The target is a nuclear transport factor 2 family protein from Miniimonas.

Target sequence: MIEPSGTASLHEAESAFQVAFRTGDVVALEEILHPDVRYVGPDGITVDRAADLAARRSGVLVLDEVVELDREVQVFGPVGVSRVLLHLAGSVSGQPIDATLIYTRTWQWVEGRWIVVAAHASLGAVGSQVQAA

Starting antibody Fv, with VH and VL each numbered sequentially: VH: QVQLVQSGSEVKKPGASVTVSCKASGYNFTNSLIHWVRQAPGQGLEWIGWIYPGDRYRNYGQKFEDRVSMTRETSISTAYMELRSLRSDDTAVYYCLTKRYTPGTRSVYWGQGTLVTVSS VL: DIQMTQSPSTLSASVGDRVTITCRASQTVYNFLAWYQQKPGKAPNILIYKASRLVNGVPARFSGGGSGTEFTLTISGLQPDDFATYYCQQYLDAPRTFGQGTKVEIK

Predicted structure:
Amino acid sequence: MIEPSGTASLHEAESAFQVAFRTGDVVALEEILHPDVRYVGPDGITVDRAADLAARRSGVLVLDEVVELDREVQVFGPVGVSRVLLHLAGSVSGQPIDATLIYTRTWQWVEGRWIVVAAHASLGAVGSQVQAA
Amino acid sequence: QVQLVQSGSEVKKPGASVTVSCKASGYNFTNSLIHWVRQAPGQGLEWIGWIYPGDRYRNYGQKFEDRVSMTRETSISTAYMELRSLRSDDTAVYYCLTKRYTPGTRSVYWGQGTLVTVSS
Amino acid sequence: DIQMTQSPSTLSASVGDRVTITCRASQTVYNFLAWYQQKPGKAPNILIYKASRLVNGVPARFSGGGSGTEFTLTISGLQPDDFATYYCQQYLDAPRTFGQGTKVEIK
């Protein structure tokens, strides 16, 4: 019997979030992100849900392609953690981005579904510095 | 100038293996994915998989997962695709490609193609 | 896997014509759709990405439209250089999949 809040369901939730994330689907993102979610970017700046959705609606953040390189999930009762390594291409405020980032997302199991309550991104350093010219 | 130069054509018998190489120049090899795509004679395009040359990450189409290995040698900026247990329907031109993003656009660079012929 | 179906398979046209090629996905790919042109003996060249964004250096007579499951490539004022085979490709999910191709021929 598969537990509803187990690792399989967190993998499904992470996959659904990534579709919304890379397509900029603000309706889907609003459903998956907790109203009080805080995201800390690789620059150390904290962004709330309203600001994240606004950046996507306005075209400040545009993702042209996102490829998942690696994923790890862990479940601690009603709490889940996903860590994903993503290769991102797009633009932020008209400036091109072509970078590898590690995202750590904290999830809460609430009323039969996973909701993102916190997220952090840092530069994806695993292996990327080995071949610096 | 981004450039991908592939190894020459191959003729193989069923059951053998083939390795196609793809030498990259003009960009940081470890920072962009290499995709492999094939095209059988007179047919359309079929995606095989990708490798991320900066690390061990790879993704193969389910159709190829048991028979393909993608590797790289970063010191010579070269990607490799090995296809094992060849069948006659593996006869195709095999391409490597990489995608580059610049302000306001995308560029996709293809190798020249490598014909692999599988015949008894 | 997401299946991509192009129509027509072959299209006969004259220089100066306006032609439209349709691509249908078996499930939504949002706007993660590219169009490629391929001439005999050559690797494909990308024309359009993100359903409607023209790649730099591609003539303005090419345009892309649609989203979700239905997409079009339009060539306005067909030129001799445009007689080729065209492929759509989704890049939302693995495996990346192509349409079967549309050959544009001289009438």
């Amino acid at each position: 019997m598969i537990e509803p809040s187990g690792t399989a369901s967190l993998h499904e939730a992470e996959s659904a979030f990534q579709v919304a994330f890379r397509t900029g689907d603000v309706v889907a993102l609003e459903e998956i992100l907790h109203p009080d979610v805080r995201y800390v970017g690789p620059d150390g700046i904290t962004v709330d849900r309203a600001a994240d959705l606004a950046a996507r609606r306005s075209g400040v953040l545009v993702l042209d392609e996102v490829v998942e390189l690696d994923r790890e999930v862990q479940v601690f009762g009603p709490v889940g953690v996903s860590r994903v390594l993503l290769h991102l291409a797009g633009s932020v405020s008209g400036q091109p981005i072509d970078a590898t980032l590690i995202y750590t997302r904290t999830w809460q199991w609430v009323e039969g579904r996973w909701i993102v309550v916190a997220a952090h991104a840092s530069l994806g350093a695993v292996g990327s510095q080995v071949q610096a010219a | 100038q981004v450039q991908l130069v592939q190894s020459g054509s191959e003729v193989k018998k069923p059951g053998a293996s083939v390795t196609v190489s793809c030498k990259a120049s003009g960009y940081n090899f470890t920072n962009s994915l290499i995709h492999w795509v094939r095209q059988a004679p007179g047919q359309g395009l079929e995606w095989i998989g990708w490798i991320y040359p900066g690390d061990r990450y790879r993704n193969y189409g389910q159709k190829f997962e048991d028979r393909v290995s993608m590797t790289r040698e970063t010191s010579i900026s070269t990607a490799y695709m090995e296809l094992r247990s060849l069948r006659s329907d593996d006869t195709a031109v095999y391409y490597c490609l990489t995608k580059r993003y610049t302000p306001g656009t995308r560029s996709v660079y293809w190798g020249q193609g490598t014909l692999v012929t599988v015949s008894s | 896997d997401i299946q991509m179906t192009q129509s027509p398979s072959t299209l006969s046209a004259s220089v100066g014509d306006r032609v439209t090629i349709t691509c249908r996905a078996s499930q939504t790919v949002y706007n993660f759709l590219a169009w490629y042109q391929q001439k005999p003996g050559k690797a494909p060249n990308i024309l359009i990405y993100k359903a409607s964004r023209l790649v730099n250096g591609v003539p303005a007579r090419f345009s892309g439209g649609g989203s979700g499951t239905e997409f079009t490539l339009t060539i306005s004022g067909l030129q001799p250089d445009d007689f080729a085979t065209y492929y759509c490709q989704q890049y939302l999910d693995a495996p990346r999949t192509f349409g079967q191709g549309t050959k544009v021929e001289i009438k």

All structures and changes in binding here are predicted, not measured.

Problem: The starting design is the first reference. Its VL R53 forms a salt bridge with target D64, and VL R96 forms one with target E65. Is VL R53K + R96Y predicted to make it bind better?

Solution: Yes, predicted binding goes up, and this becomes the reference. VL K53 keeps the bridge to target D64, while VL Y96 only grazes target V67. The lost bridge may be dispensable because VH K99 and R106 also pair with target E65. Neither substitution can be credited alone.

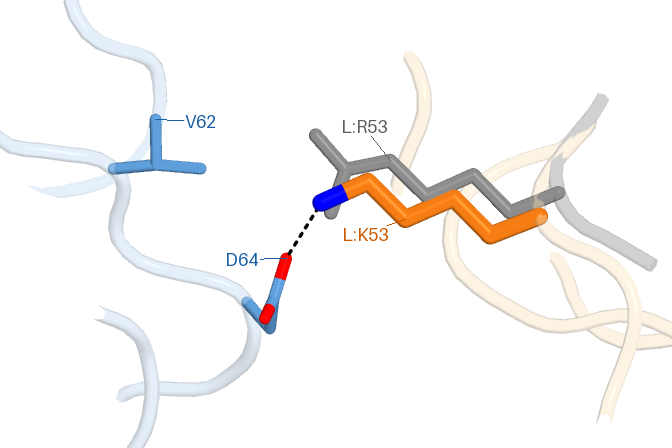
VL R53K near target V62 and D64, with the old side chain gray, the new one orange and target residues blue. Each close-up shows one of several predicted models, with close polar atoms joined by dashes; some don't hold up in repeat predictions, and the text doesn't count them.

Problem: VH Y57, in CDR-H2, packs against target L69, D70 and L85. Is predicted binding preserved, improved or reduced following VH Y57G?

Solution: Greatly reduced, so the reference stays. The variant cannot be placed on the target with confidence. Glycine probably leaves the two target leucines uncovered and may also loosen the loop.

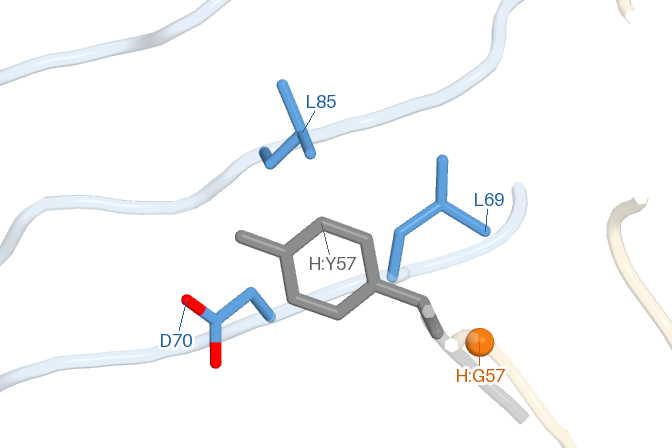
VH Y57G with target L69, D70 and L85.

Problem: VL Y30 rests on target V19 and T23. VL K50 packs and forms a salt bridge with target D64, and hydrogen-bonds to the backbone of target L63. Is VL Y30F + K50S likely to harm binding?

Solution: Yes, it is predicted to be harmful and is dropped. VL F30 keeps the same packing, but VL S50 makes only a hydrogen bond to target D64. Losing lysine's charge and reach is the likelier cause, though the trial does not isolate it.

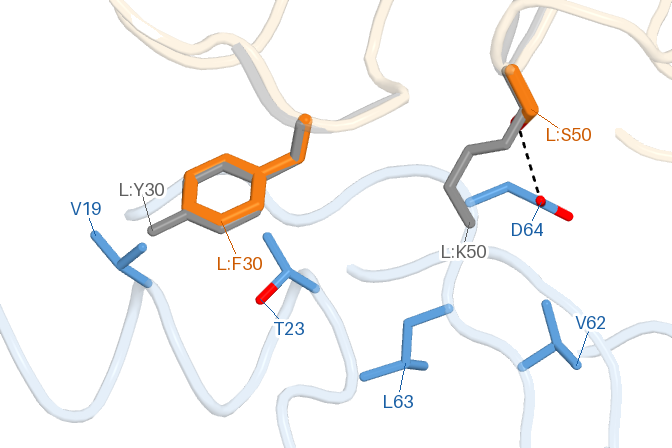
VL Y30F + K50S with target V19, T23, V62, L63 and D64.

Problem: VH R106 forms a salt bridge with target E65, VL D93 forms one with target R22, and VL Y96 grazes target V67. Is VH R106T + VL D93P + VL Y96I expected to strengthen binding?

Solution: No, predicted binding is far worse, and the reference stands. No reliable pose emerges. Removing the charges behind two salt bridges could be responsible, as could proline reshaping CDR-L3.

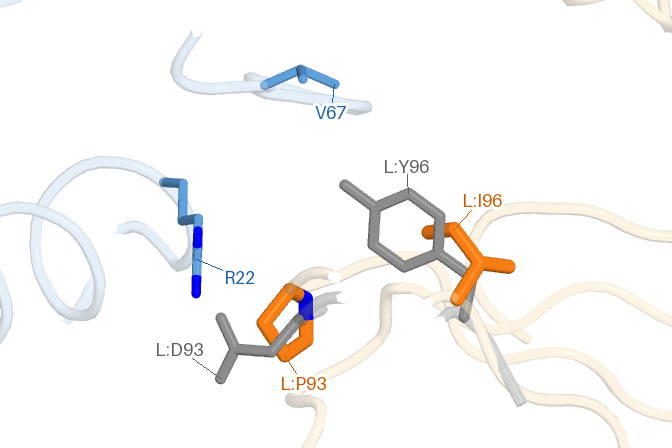
VL D93P + Y96I laid onto the reference pose, with target R22 and V67.

Problem: VH Y57 covers target L69, D70 and L85, VL Y30 contacts target V19 and T23, and VL D93 pairs with target R22. Is modelled binding preserved, improved or reduced following VH Y57F + VL Y30S + VL D93E?

Solution: Roughly preserved, leaving the reference unchanged. VH F57 keeps the same packing, suggesting that the ring matters more than its hydroxyl. VL S30 retains only target T23, VL E93 hardly reaches target R22, and VL F32 gains contact with target D64. The lost contacts may be minor, or gains may offset them.

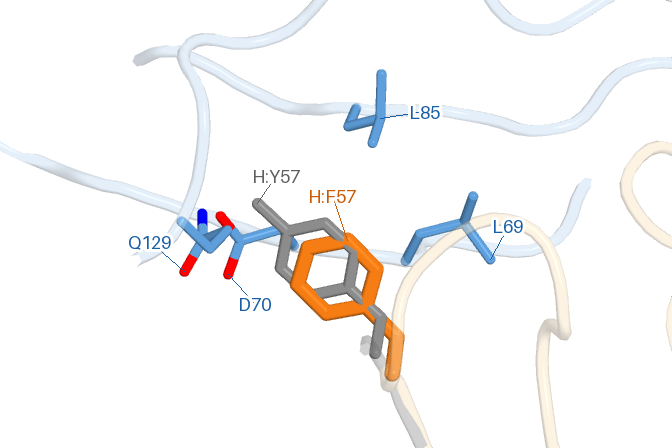
VH Y57F with target L69, D70, L85 and Q129.

Problem: VH N31 brushes target H87, V126, G127 and S128, and VH Y57 lies on target L69, D70 and L85. VL Y49, a framework residue, packs against target D64. Is VH N31F + VH Y57E + VL Y49A likely to harm binding?

Solution: Yes, it is predicted to be very harmful and is discarded. The pose becomes uncertain. Glutamate at VH 57 would replace a ring with a negative charge beside target D70, a plausible cause, although the other substitutions may contribute.

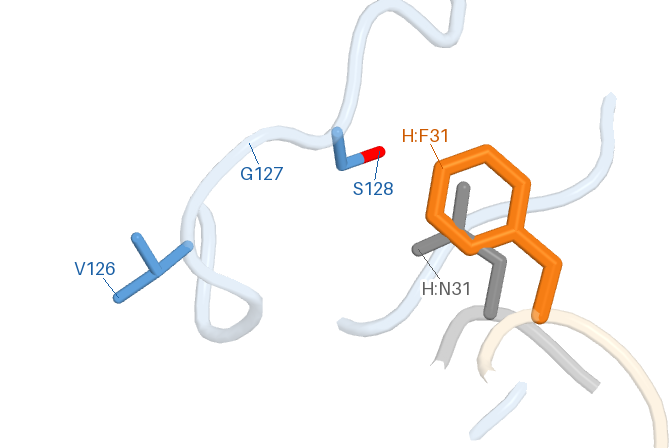
VH N31F with target V126, G127 and S128.

Problem: VL Y91, in CDR-L3, packs against target E65. Does VL Y91N improve predicted binding?

Solution: No, it is predicted to bind worse, so tyrosine stays. VL N91 makes no lasting contact with the target. Asparagine is probably too small to replace the ring's broad surface against the glutamate side chain.

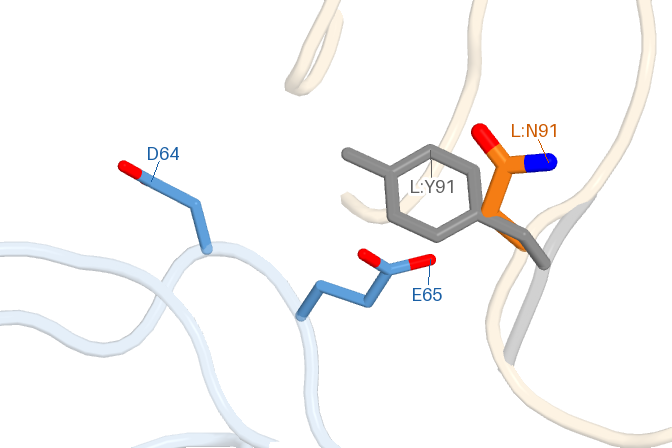
VL Y91N with target D64 and E65.

Problem: VL L92 packs against target R22, on a helix, and hydrogen-bonds to it through its own backbone. Is predicted binding preserved, improved or reduced following VL L92Y?

Solution: Improved, making this the reference. VL Y92 keeps both interactions. Elsewhere, VH Y52 gains packing against target T100, and VL F32 loses it against target T23. A flat aromatic ring may suit arginine better than branched leucine does, though the contacts alone do not establish this.

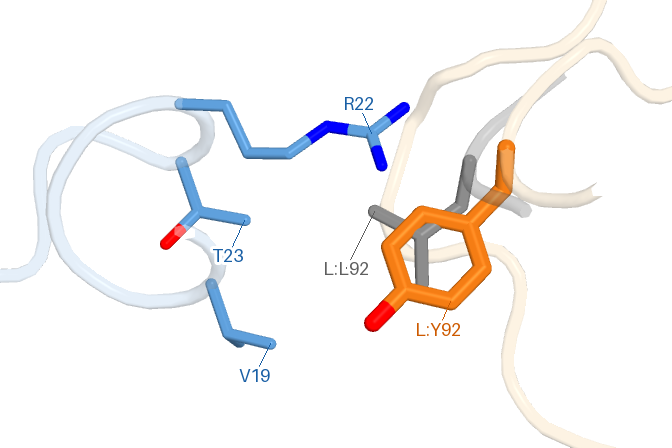
VL L92Y with target V19, R22 and T23.

Problem: VH S32, in CDR-H1, has no consistent contact with the target. Is VH S32H likely to harm binding?

Solution: No, it is predicted to be about neutral, and serine is kept. VH H32 packs against target D98, and VH R100 gains a salt bridge to the same residue. The cost of removing water from these polar groups may cancel the benefit.

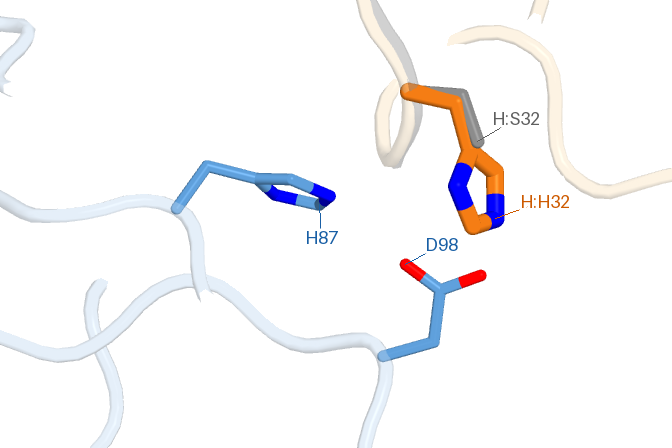
VH S32H with target H87 and D98.

Problem: VL Y92 holds target R22 through packing and a backbone hydrogen bond, while VL Y96 just reaches target V67. Is VL Y92L + Y96W predicted to tighten binding?

Solution: No, predicted binding falls, and the reference remains. VL L92 keeps both interactions, VL W96 packs against target V67, and VL F32 regains target T23. However, VH Y101 loses its packing and backbone hydrogen bond with target D98, and VL Y91 loses target E65. Bulky tryptophan may displace its neighbours, but undoing the favorable VL L92Y could itself explain the decline.

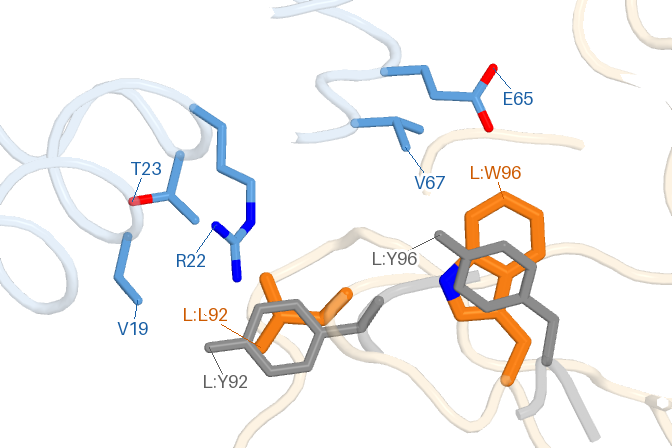
VL Y92L + Y96W with target V19, R22, T23, E65 and V67.

Problem: VL F32 packs against target R22 and D64, and VL Y49 also lies against target D64. Is computed binding preserved, improved or reduced following VL F32Y + Y49E?

Solution: Sharply reduced, so neither is kept. VL Y32 trades its packing for a hydrogen bond to the backbone of target R22. VL E49 makes no stable contact, and VL Y91 loses target E65. Lost packing and repulsion between VL E49 and target D64 are both plausible causes.

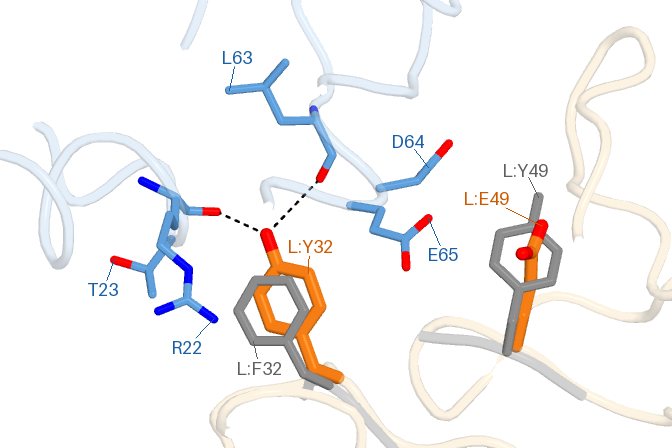
VL F32Y + Y49E with target R22, T23, L63, D64 and E65.

Problem: VH Y57 spans target L69, D70 and L85, while VL Y92 packs and hydrogen-bonds with target R22. Is VH Y57R + VL Y92L likely to harm binding?

Solution: Yes, it is predicted to be harmful, and both tyrosines stay. VH R57 packs against target L69 and D70 and forms a salt bridge with the latter, but loses target L85. VL L92 keeps its interactions, and VL F32 regains target T23. The new bridge apparently cannot make up for both rings, though arginine's own effect is unresolved.

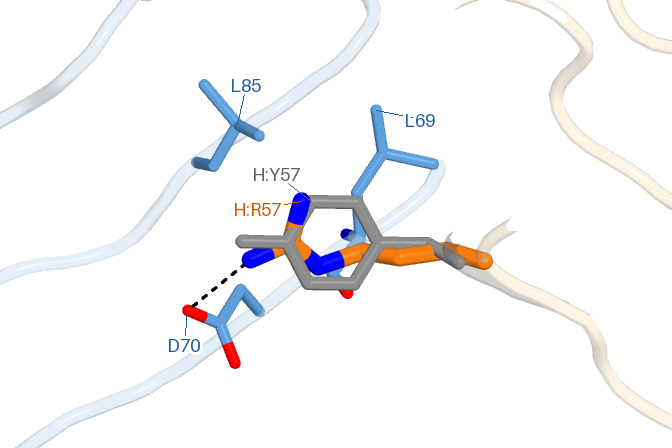
VH Y57R with target L69, D70 and L85.

Problem: VH D55 and R56, in CDR-H2, make no sustained target contact, while VL Y92 packs and hydrogen-bonds with target R22. Is VH D55G + VH R56D + VL Y92F expected to strengthen binding?

Solution: Yes, predicted binding goes up, and this becomes the reference. VL F92 keeps both interactions and adds packing against target V19, which may suit a less polar ring. VH G55 and D56 still make no sustained contact but could alter loop shape or charge, so the credit cannot be assigned.

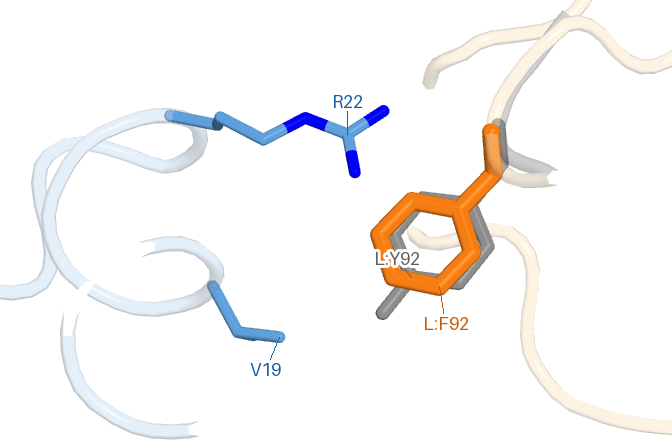
VL Y92F with target V19 and R22.

Problem: VH Y52 packs against target L69 and T100 and hydrogen-bonds to the latter. VL F32 packs against target R22. Is predicted binding preserved, improved or reduced following VH Y52F + VL F32L?

Solution: Reduced, so the reference holds. VH F52, lacking the hydroxyl, keeps only target L69. VL L32 merely skims target R22, T23 and D64, and VL Y91 loses target E65. Both the missing hydrogen bond and the looser packing may contribute.

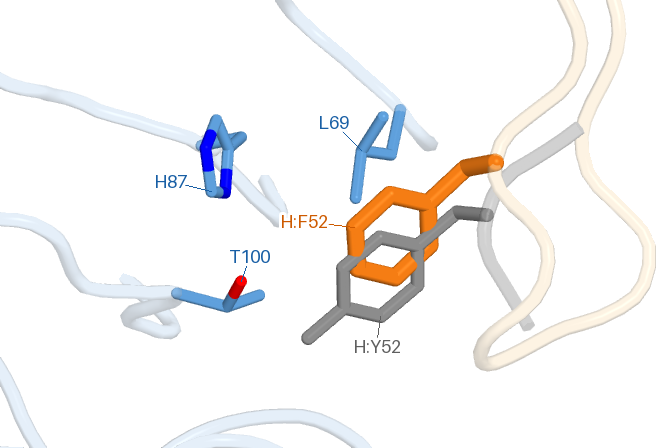
VH Y52F with target L69, H87 and T100.

The best design carries VH D55G + R56D and VL R53K + L92F + R96Y. It has a confidently modelled interface and is predicted to bind far better than the start.

Final sequence: VH: QVQLVQSGSEVKKPGASVTVSCKASGYNFTNSLIHWVRQAPGQGLEWIGWIYPGGDYRNYGQKFEDRVSMTRETSISTAYMELRSLRSDDTAVYYCLTKRYTPGTRSVYWGQGTLVTVSS VL: DIQMTQSPSTLSASVGDRVTITCRASQTVYNFLAWYQQKPGKAPNILIYKASKLVNGVPARFSGGGSGTEFTLTISGLQPDDFATYYCQQYFDAPYTFGQGTKVEIK

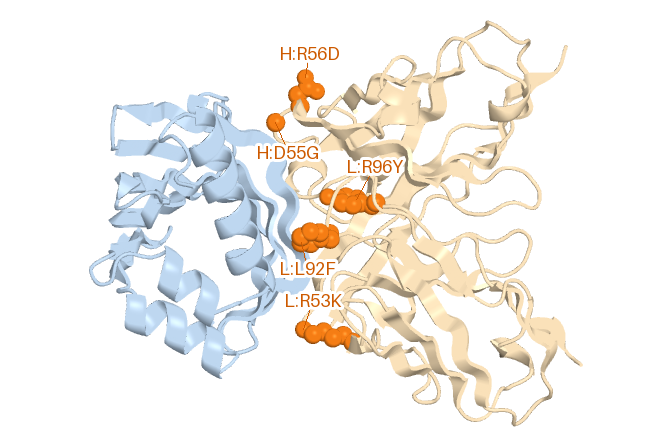
The whole final complex, with the target pale blue, the binder pale orange and side chains that differ from the start as orange spheres.

Against this target, the predictions favor aromatic packing alongside well-placed positive charges. The strand surface at target V67, L69 and L85 is covered by VH L33, W50, Y52 and Y57. A ring is favored at VH 57, and the hydroxyl of VH Y52 supplies a bond to target T100. VH Y101 and P103 extend the interface around target P96.

Acidic target D64 pairs with VL K50 and K53, and target E65 with VH K99 and R106, while VL Y49 and Y91 pack against these two acids. Tyrosine can replace the additional positive charge at VL 96. On the helix, target R22 favors a ring at VL 92, with phenylalanine in the best design there and at VL 32.

The predictions argue against shrinking VH Y57 or VL Y91. Less certainly, since these substitutions come in combinations, they disfavor acids at VH 57 or VL 49, replacing VL F32, and removing the charge of VL K50 or VH R106. An extra contact, as with target D98, need not improve predicted binding.